# Tuning a nanobody against ribosomal silencing factor RsfS

The target is ribosomal silencing factor RsfS from Desulfovibrionales: MKTKEKKFKQIDTKDKVQLVAEWLDEKQASDVSAVDVQGICPIAEVVMVAGAKGVRHAQALADFVLEQLSKENIEYLGMEGYKTGDWILLDLNDIIVHIFQEDNRGFYNVEGLWSEGTRMDLNLKPQD

The starting nanobody, numbered sequentially along its chain: EVQLLESGGGLVQPGGSLRLSCAASGFIIHSNRMSWVRQAPGKGPEWVSGIRGSQGNIYYADSVKGRFTISRDNSKNTLYLQMNSLRAEDTAVYYCAKISIYPLGYITFDYRGQGTLVTVSS

This is the structural model for those sequences.
């Protein structure tokens, strides 16, 4: 199987975080947050977290984000956990996105692991 | 087909240097997370260094920072590990790997090569 070289949109991490947050919010993700983890995480610059109402909603959130990444030609490295939908991870290189079901124990545990990071302000207000 | 072929291992004295190579085929290394992982006799795998995505972000384990340098040549689809100031504890089989990150932060090898042995001994 041959793989093609891909050209991706050049986009700052902060702007990419904002886009992903807006996409998750558009599809009704709950408690969307982003944490700057530079200096405490060796594999990414930002960790994003979003809640879903159930497995199908989590899968739909992941599907939508992937569709938007493709449309914007933004780099995507992989996805894990989609089939079960309990905890979906999207790997966007500099950003790791976690989509959980709204199980507060699981949700809090991931945010607790990154509690030493700096929370980022997200602009999720309606745009005129 | 996906293949990873490591080379450049050998016997070296403490304080010496080696350069490992990993020729990849069947996928594009700069579209993925690529790492060097090593396994010493009787031990589990230890992540050494990684480079990821088109931006080429680089990371090192604390045990090798300042001594090892990861790099790649995207035109040759080849990953490198320059190892300097080698110590006996660096003795291991070194693997080039295409990896994924799972929920809860653990790492899995999607693909890896056969490895190349590095022995640091006087």
């Amino acid at each position: 199987m041959k793989t093609k070289e891909k050209k991706f949109k050049q986009i700052d991490t902060k702007d990419k975080v904002q886009l992903v947050a807006e996409w998750l919010d558009e599809k009704q993700a709950s408690d969307v947050s982003a944490v700057d983890v530079q200096g405490i995480c060796p594999i990414a610059e930002v960790v994003m977290v979003a809640g879903a109402k159930g497995v199908r909603h989590a899968q739909a959130l992941a599907d939508f984000v992937l569709e938007q990444l493709s449309k914007e030609n933004i780099e995507y490295l992989g996805m894990e956990g989609y089939k079960t939908g309990d905890w979906i991870l999207l790997d966007l290189n500099d950003i790791i996105v976690h989509i959980f079901q709204e199980d507060n124990r699981g949700f809090y545990n991931v945010e607790g692991l990154w509690s030493e990071g700096t929370r980022m302000d997200l602009n999720l207000k309606p745009q005129d | 087909e996906v293949q990873l072929l490591e080379s450049g291992g050998g016997l070296v004295q403490p304080g010496g240097s080696l350069r490992l190579s990993c020729a990849a085929s069947g996928f594009i290394i700069h579209s993925n997370r690529m790492s060097w992982v090593r396994q010493a006799p009787g031990k589990g795998p230890e992540w050494v260094s990684g480079i990821r995505g088109s931006q080429g972000n680089i990371y090192y384990a604390d045990s090798v920072k300042g001594r090892f340098t990861i790099s790649r040549d995207n035109s040759k689809n080849t990953l490198y590990l320059q190892m300097n100031s080698l110590r006996a504890e660096d003795t291991a089989v070194y693997y080039c790997a295409k990896i994924s990150i799972y929920p809860l932060g653990y790492i899995t090898f999607d693909y890896r090569g056969q490895g190349t042995l590095v022995t640091v001994s006087s």

All structures and outcomes here come from computer prediction, with nothing measured in an experiment.

## Step 1

Problem: Binder Arg33 forms a salt bridge with target Asp91, and binder Pro103 rests against target Trp87 and Leu89. What follows from changing arginine 33 to lysine and proline 103 to serine?

Solution: The pair is predicted to boost binding, and this variant becomes the parent, the design on which further replacements are made. Lys33 keeps the bridge and arginine's hydrogen bonds to the backbone of target Ile43 and Asn93, while adding packing against Leu77 and Asn93. That closer fit may help, though Ser103, which retains only Trp87, could also contribute.

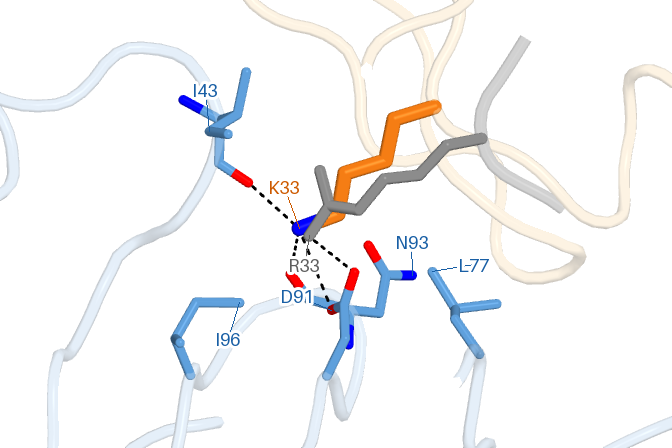
Arginine 33 (gray) to lysine (orange), with target Ile43, Leu77, Asp91 and Asn93 in blue. These views use one predicted model apiece and draw its polar contacts as dashes; the description keeps to bonds found in a majority of the models.

## Step 2

Problem: Binder Lys33 pairs with target Asp91, while binder Gly105 grazes target His98 and Trp114. What if we change lysine 33 to isoleucine and glycine 105 to tyrosine?

Solution: The variant scores far below the parent and is set aside. It cannot be placed reliably on the target, perhaps because isoleucine offers neither charge nor side-chain hydrogen bonds.

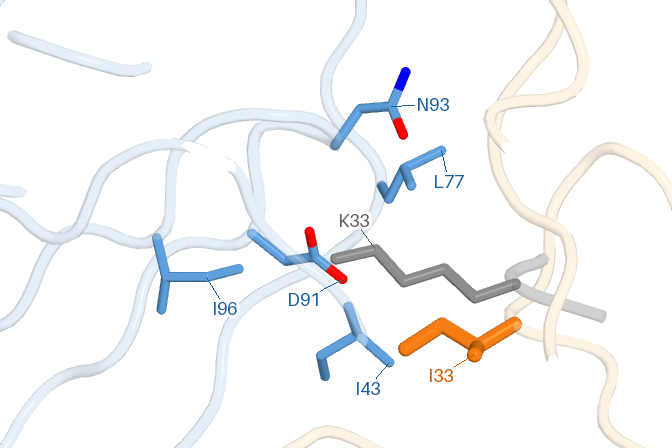
Lysine 33 to isoleucine, near target Leu77, Asp91 and Asn93.

## Step 3

Problem: Binder His30 lies against target Glu5, and binder Lys33 and Arg52 both hydrogen-bond to target Ile43 and Asn93. How do histidine 30 to glycine, lysine 33 to asparagine and arginine 52 to threonine fare?

Solution: Together they are predicted to destabilize the complex greatly, so the parent stays. No dependable arrangement emerges; the shorter side chains may fail to reach the target backbone.

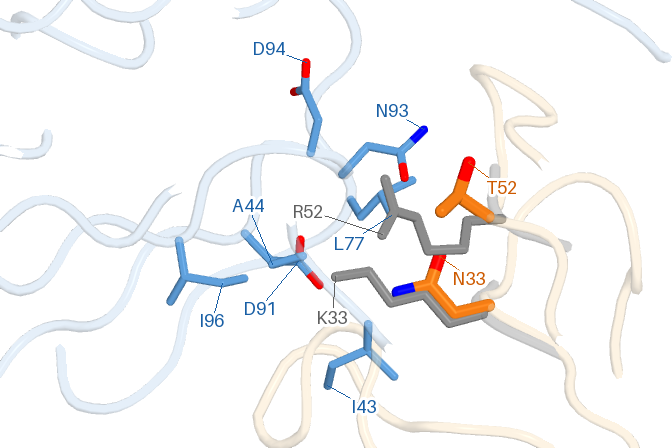
Lysine 33 to asparagine and arginine 52 to threonine, overlaid on the parent's pose beside target Ile43, Asp91 and Asn93.

## Step 4

Problem: Binder Arg52 engages target Ile43 and Asn93, and binder Leu104 leans on target Trp87. What comes of changing arginine 52 to lysine and leucine 104 to tyrosine?

Solution: The combination is computed to be strongly unfavorable and is dropped. Its contacts are uncertain. Lysine keeps the charge but may miss the packing of arginine's broad, flat tip, or tyrosine may crowd Trp87.

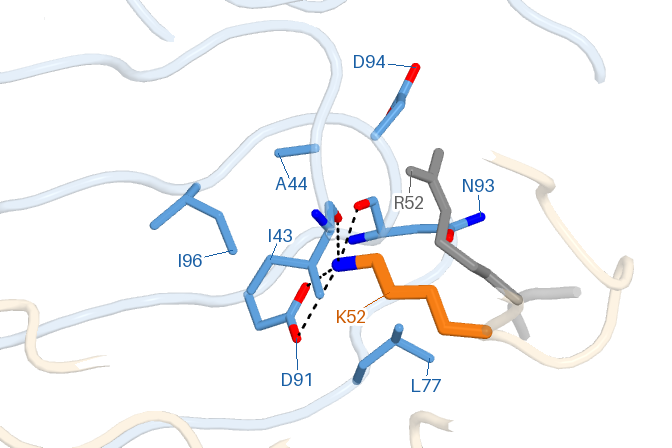
Arginine 52 to lysine, with target Ile43, Ala44 and Asn93.

## Step 5

Problem: Binder Ser31 brushes target Leu77, while binder Lys33 and Tyr59 bond to target Asp91 and Glu45, respectively. What about serine 31 to valine, lysine 33 to asparagine and tyrosine 59 to arginine?

Solution: These replacements are predicted to diminish binding sharply, and none is kept. The model finds no convincing placement, and losing the charge opposite Asp91 is again a suspect.

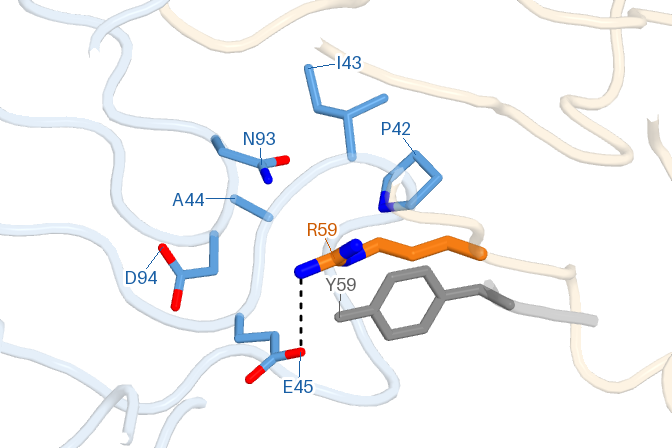
Tyrosine 59 to arginine, beside target Pro42, Ile43 and Glu45.

## Step 6

Problem: Binder Ser31 skims target Leu77, binder Ser54 meets target Phe8 and Glu75, and binder Leu104 contacts target Trp87. What is the effect of serine 31 to arginine, serine 54 to aspartate and leucine 104 to glycine?

Solution: This variant scores above the parent and takes its place. Arg31 still only skims Leu77, Asp54 keeps Phe8 and the backbone hydrogen bond to Glu75 but loses serine's other bond, and Gly104 nearly releases Trp87. Framework Trp47 of the binder gains packing against target Ile43, but the contacts do not clearly explain the improvement.

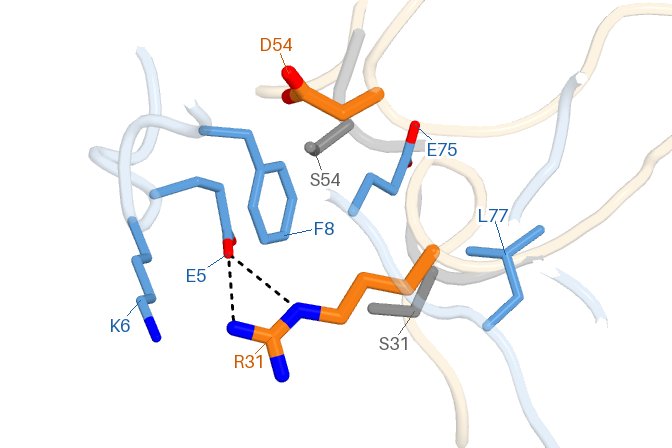
Serine 54 to aspartate and serine 31 to arginine, with target Phe8, Glu75 and Leu77.

## Step 7

Problem: Binder Gly53 lightly contacts target Glu75 and Asn93, binder Tyr59 now rests on target Pro42, and binder Ser103 bonds to the backbone of target Trp87. How does the complex respond to glycine 53 to tyrosine, tyrosine 59 to tryptophan and serine 103 to isoleucine?

Solution: The set is predicted to destabilize it severely, leaving the parent in place. With no trustworthy structure, crowding by the larger side chains is only a plausible explanation.

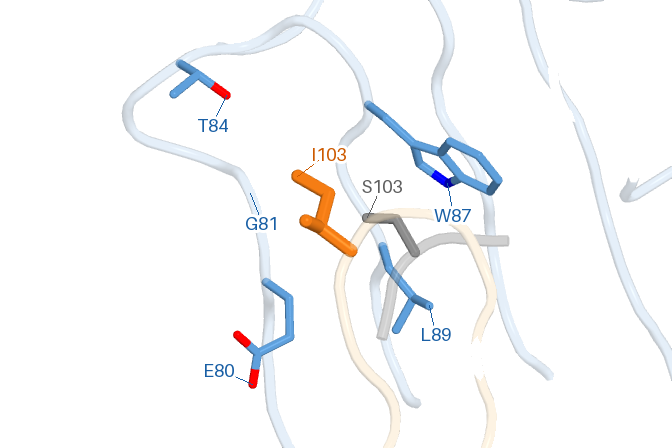
Serine 103 to isoleucine, near target Glu80, Trp87 and Leu89.

## Step 8

Problem: Binder Arg52 now bridges to target Glu45 besides bonding to Ile43 and Asn93, and binder Ile107 presses on target Ile43. What do arginine 52 to lysine and isoleucine 107 to tryptophan do?

Solution: They are computed to be highly unfavorable and are discarded. The binding geometry is unresolved, as with the earlier Lys52 variant, suggesting that positive charge alone is insufficient there.

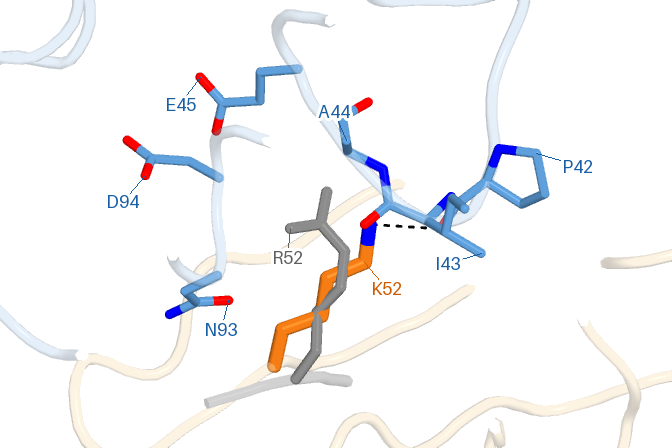
Arginine 52 to lysine, beside target Ile43, Glu45 and Asn93.

## Step 9

Problem: Binder Arg31 hardly reaches target Leu77, while binder Asp54 contacts target Phe8 and Glu75. What results from arginine 31 to glycine and aspartate 54 to asparagine?

Solution: The design scores far below the parent, which is retained. Asn54 adds a hydrogen bond to Glu75, binder Tyr59 shifts from target Pro42 to Glu45, and binder Trp47 leaves target Ile43. These modest shifts do not account for so large a drop.

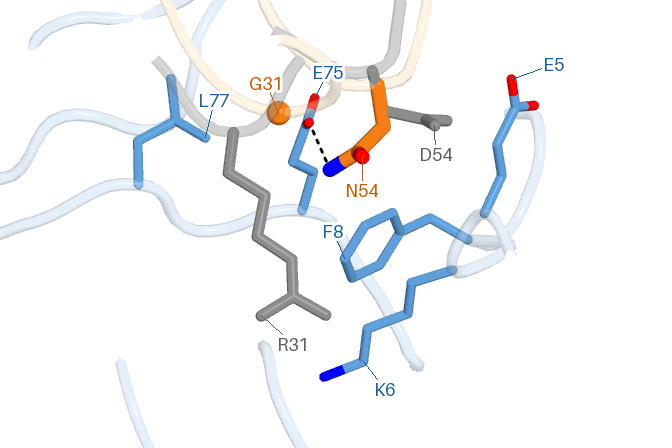
Aspartate 54 to asparagine and arginine 31 to glycine, with target Phe8, Glu75 and Leu77.

## Step 10

Problem: Binder Arg31 grazes target Leu77, binder Gly53 sits just by target Glu75 and Asn93, and binder Ile107 touches target Ile43. What happens with arginine 31 to tyrosine, glycine 53 to tyrosine and isoleucine 107 to phenylalanine?

Solution: The aromatic trio is predicted to diminish binding greatly and is not adopted. No reliable complex is modelled, possibly because position 53 lacks room for a ring.

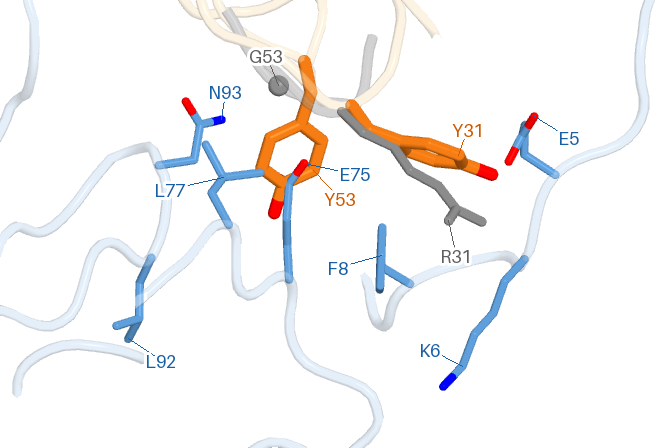
Glycine 53 to tyrosine and arginine 31 to tyrosine, overlaid on the parent's pose near target Glu75, Leu77 and Asn93.

## Step 11

Problem: Binder Arg52 contacts target Ile43, Ala44, Glu45 and Asn93, while binder Ile99 scarcely meets Ile43. How do arginine 52 to tyrosine and isoleucine 99 to valine compare with the parent?

Solution: They are predicted to stabilize the complex, giving a new parent. Tyr52 gives up the Glu45 salt bridge but lies against target Pro42 and Ile43 and hydrogen-bonds to the Pro42 backbone. Binder Val99 and Phe109 close in on Ile43 as binder Trp47 leaves it. Better burial of this hydrophobic target loop may outweigh the lost polar contacts.

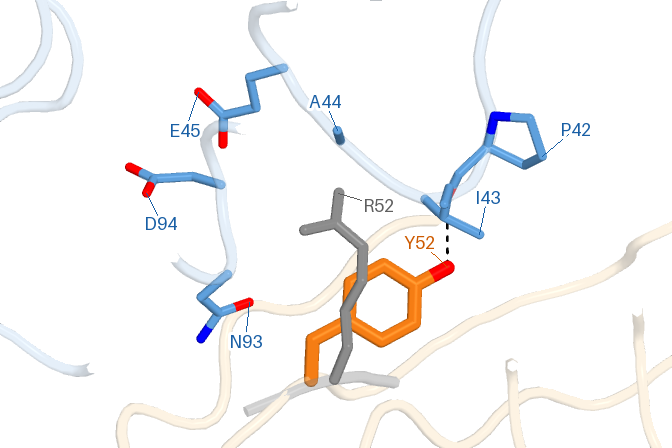
Arginine 52 to tyrosine, with target Pro42, Ile43, Glu45 and Asn93.

## Step 12

Problem: Binder Lys33 contacts target Ile43, Leu77, Asp91 and Asn93, and binder Ser103 sits against target Glu80 and Trp87. What do lysine 33 to arginine and serine 103 to threonine bring?

Solution: Although conservative, the pair scores far below the parent and is rejected. Arg33 keeps the Asp91 bridge but trades Leu77 packing for Ile43, from which binder Val99 and Phe109 withdraw. Thr103 loses the backbone hydrogen bond to Trp87. Either larger side chain could be disturbing a snug fit.

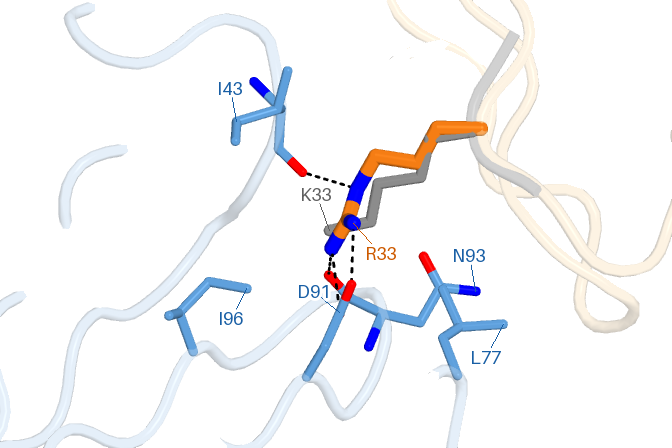
Lysine 33 to arginine, among target Ile43, Leu77, Asp91 and Asn93.

## Step 13

Problem: Binder Gly53 makes glancing contact with target Glu75, Leu77 and Asn93, and binder Asp54 meets target Phe8 and Glu75. What if we change glycine 53 to histidine and aspartate 54 to arginine?

Solution: The change is computed to be very unfavorable, so the parent stands. The binder's position is uncertain; this CDR2 turn may need glycine's small size or flexibility.

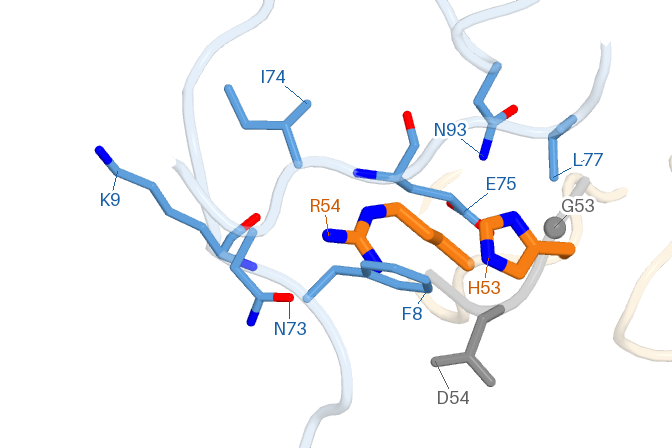
Aspartate 54 to arginine and glycine 53 to histidine, overlaid on the parent's pose by target Phe8, Lys9 and Glu75.

## Step 14

Problem: Binder Tyr52, Ile101 and Ile107 surround target Ile43, with Ile101 also reaching target Leu89 and Ile96. What follows from tyrosine 52 to arginine, isoleucine 101 to valine and isoleucine 107 to phenylalanine?

Solution: They are predicted to diminish binding steeply and are not carried forward. Arg52 and Phe107 both contact target Pro42 and Ile43, but Val101 retains only Leu89, and binder Phe109 loses Ile43. Thinner hydrophobic packing is a likely contributor.

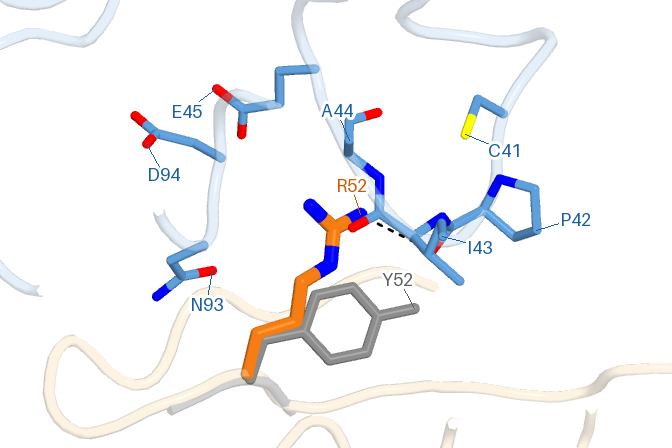
Tyrosine 52 to arginine, beside target Pro42, Ile43 and Ala44.

## Step 15

Problem: Binder Lys33 bridges to target Asp91, binder Asn57 brushes target Asn93 and Asp94, and binder Gly104 grazes target Trp87. How do lysine 33 to glutamine, asparagine 57 to tyrosine and glycine 104 to isoleucine fare?

Solution: The parent remains, as this variant scores far below it. Like every variant with an uncharged residue 33, it lacks a credible placement. That points to the salt bridge, although other replacements always accompany its loss.

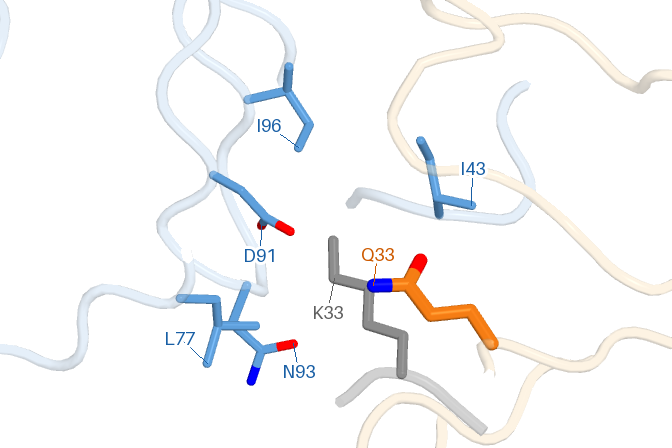
Lysine 33 to glutamine, with target Ile43, Asp91 and Asn93.

## What does this target want from a binder?

The best design comes from step 11 and scores far above the start, with a confidently predicted interface: EVQLLESGGGLVQPGGSLRLSCAASGFIIHRNKMSWVRQAPGKGPEWVSGIYGDQGNIYYADSVKGRFTISRDNSKNTLYLQMNSLRAEDTAVYYCAKVSIYSGGYITFDYRGQGTLVTVSS

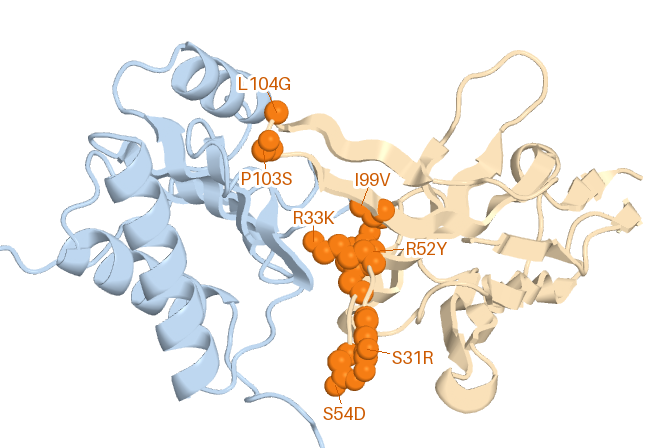
The final complex, with the target pale blue, the binder pale orange and side chains that differ from the start as orange spheres.

Because the replacements come in groups, preferences at single positions are inferences. The predictions favor lysine at binder position 33, pairing with target Asp91 and bonding to the backbone of Ile43 and Asn93. They also favor a hydrophobic enclosure for target Ile43, built from binder Tyr52, Val99, Ile101, Ile107 and Phe109.

Around that core, the favored design has binder Tyr59 bonding to target Glu45, Asp54 against target Phe8, and small Ser103 and Gly104 beside target Trp87. The predictions argue against neutral residues at binder position 33, lysine or threonine at 52, rings at 53, and changes that loosen the packing around target Ile43.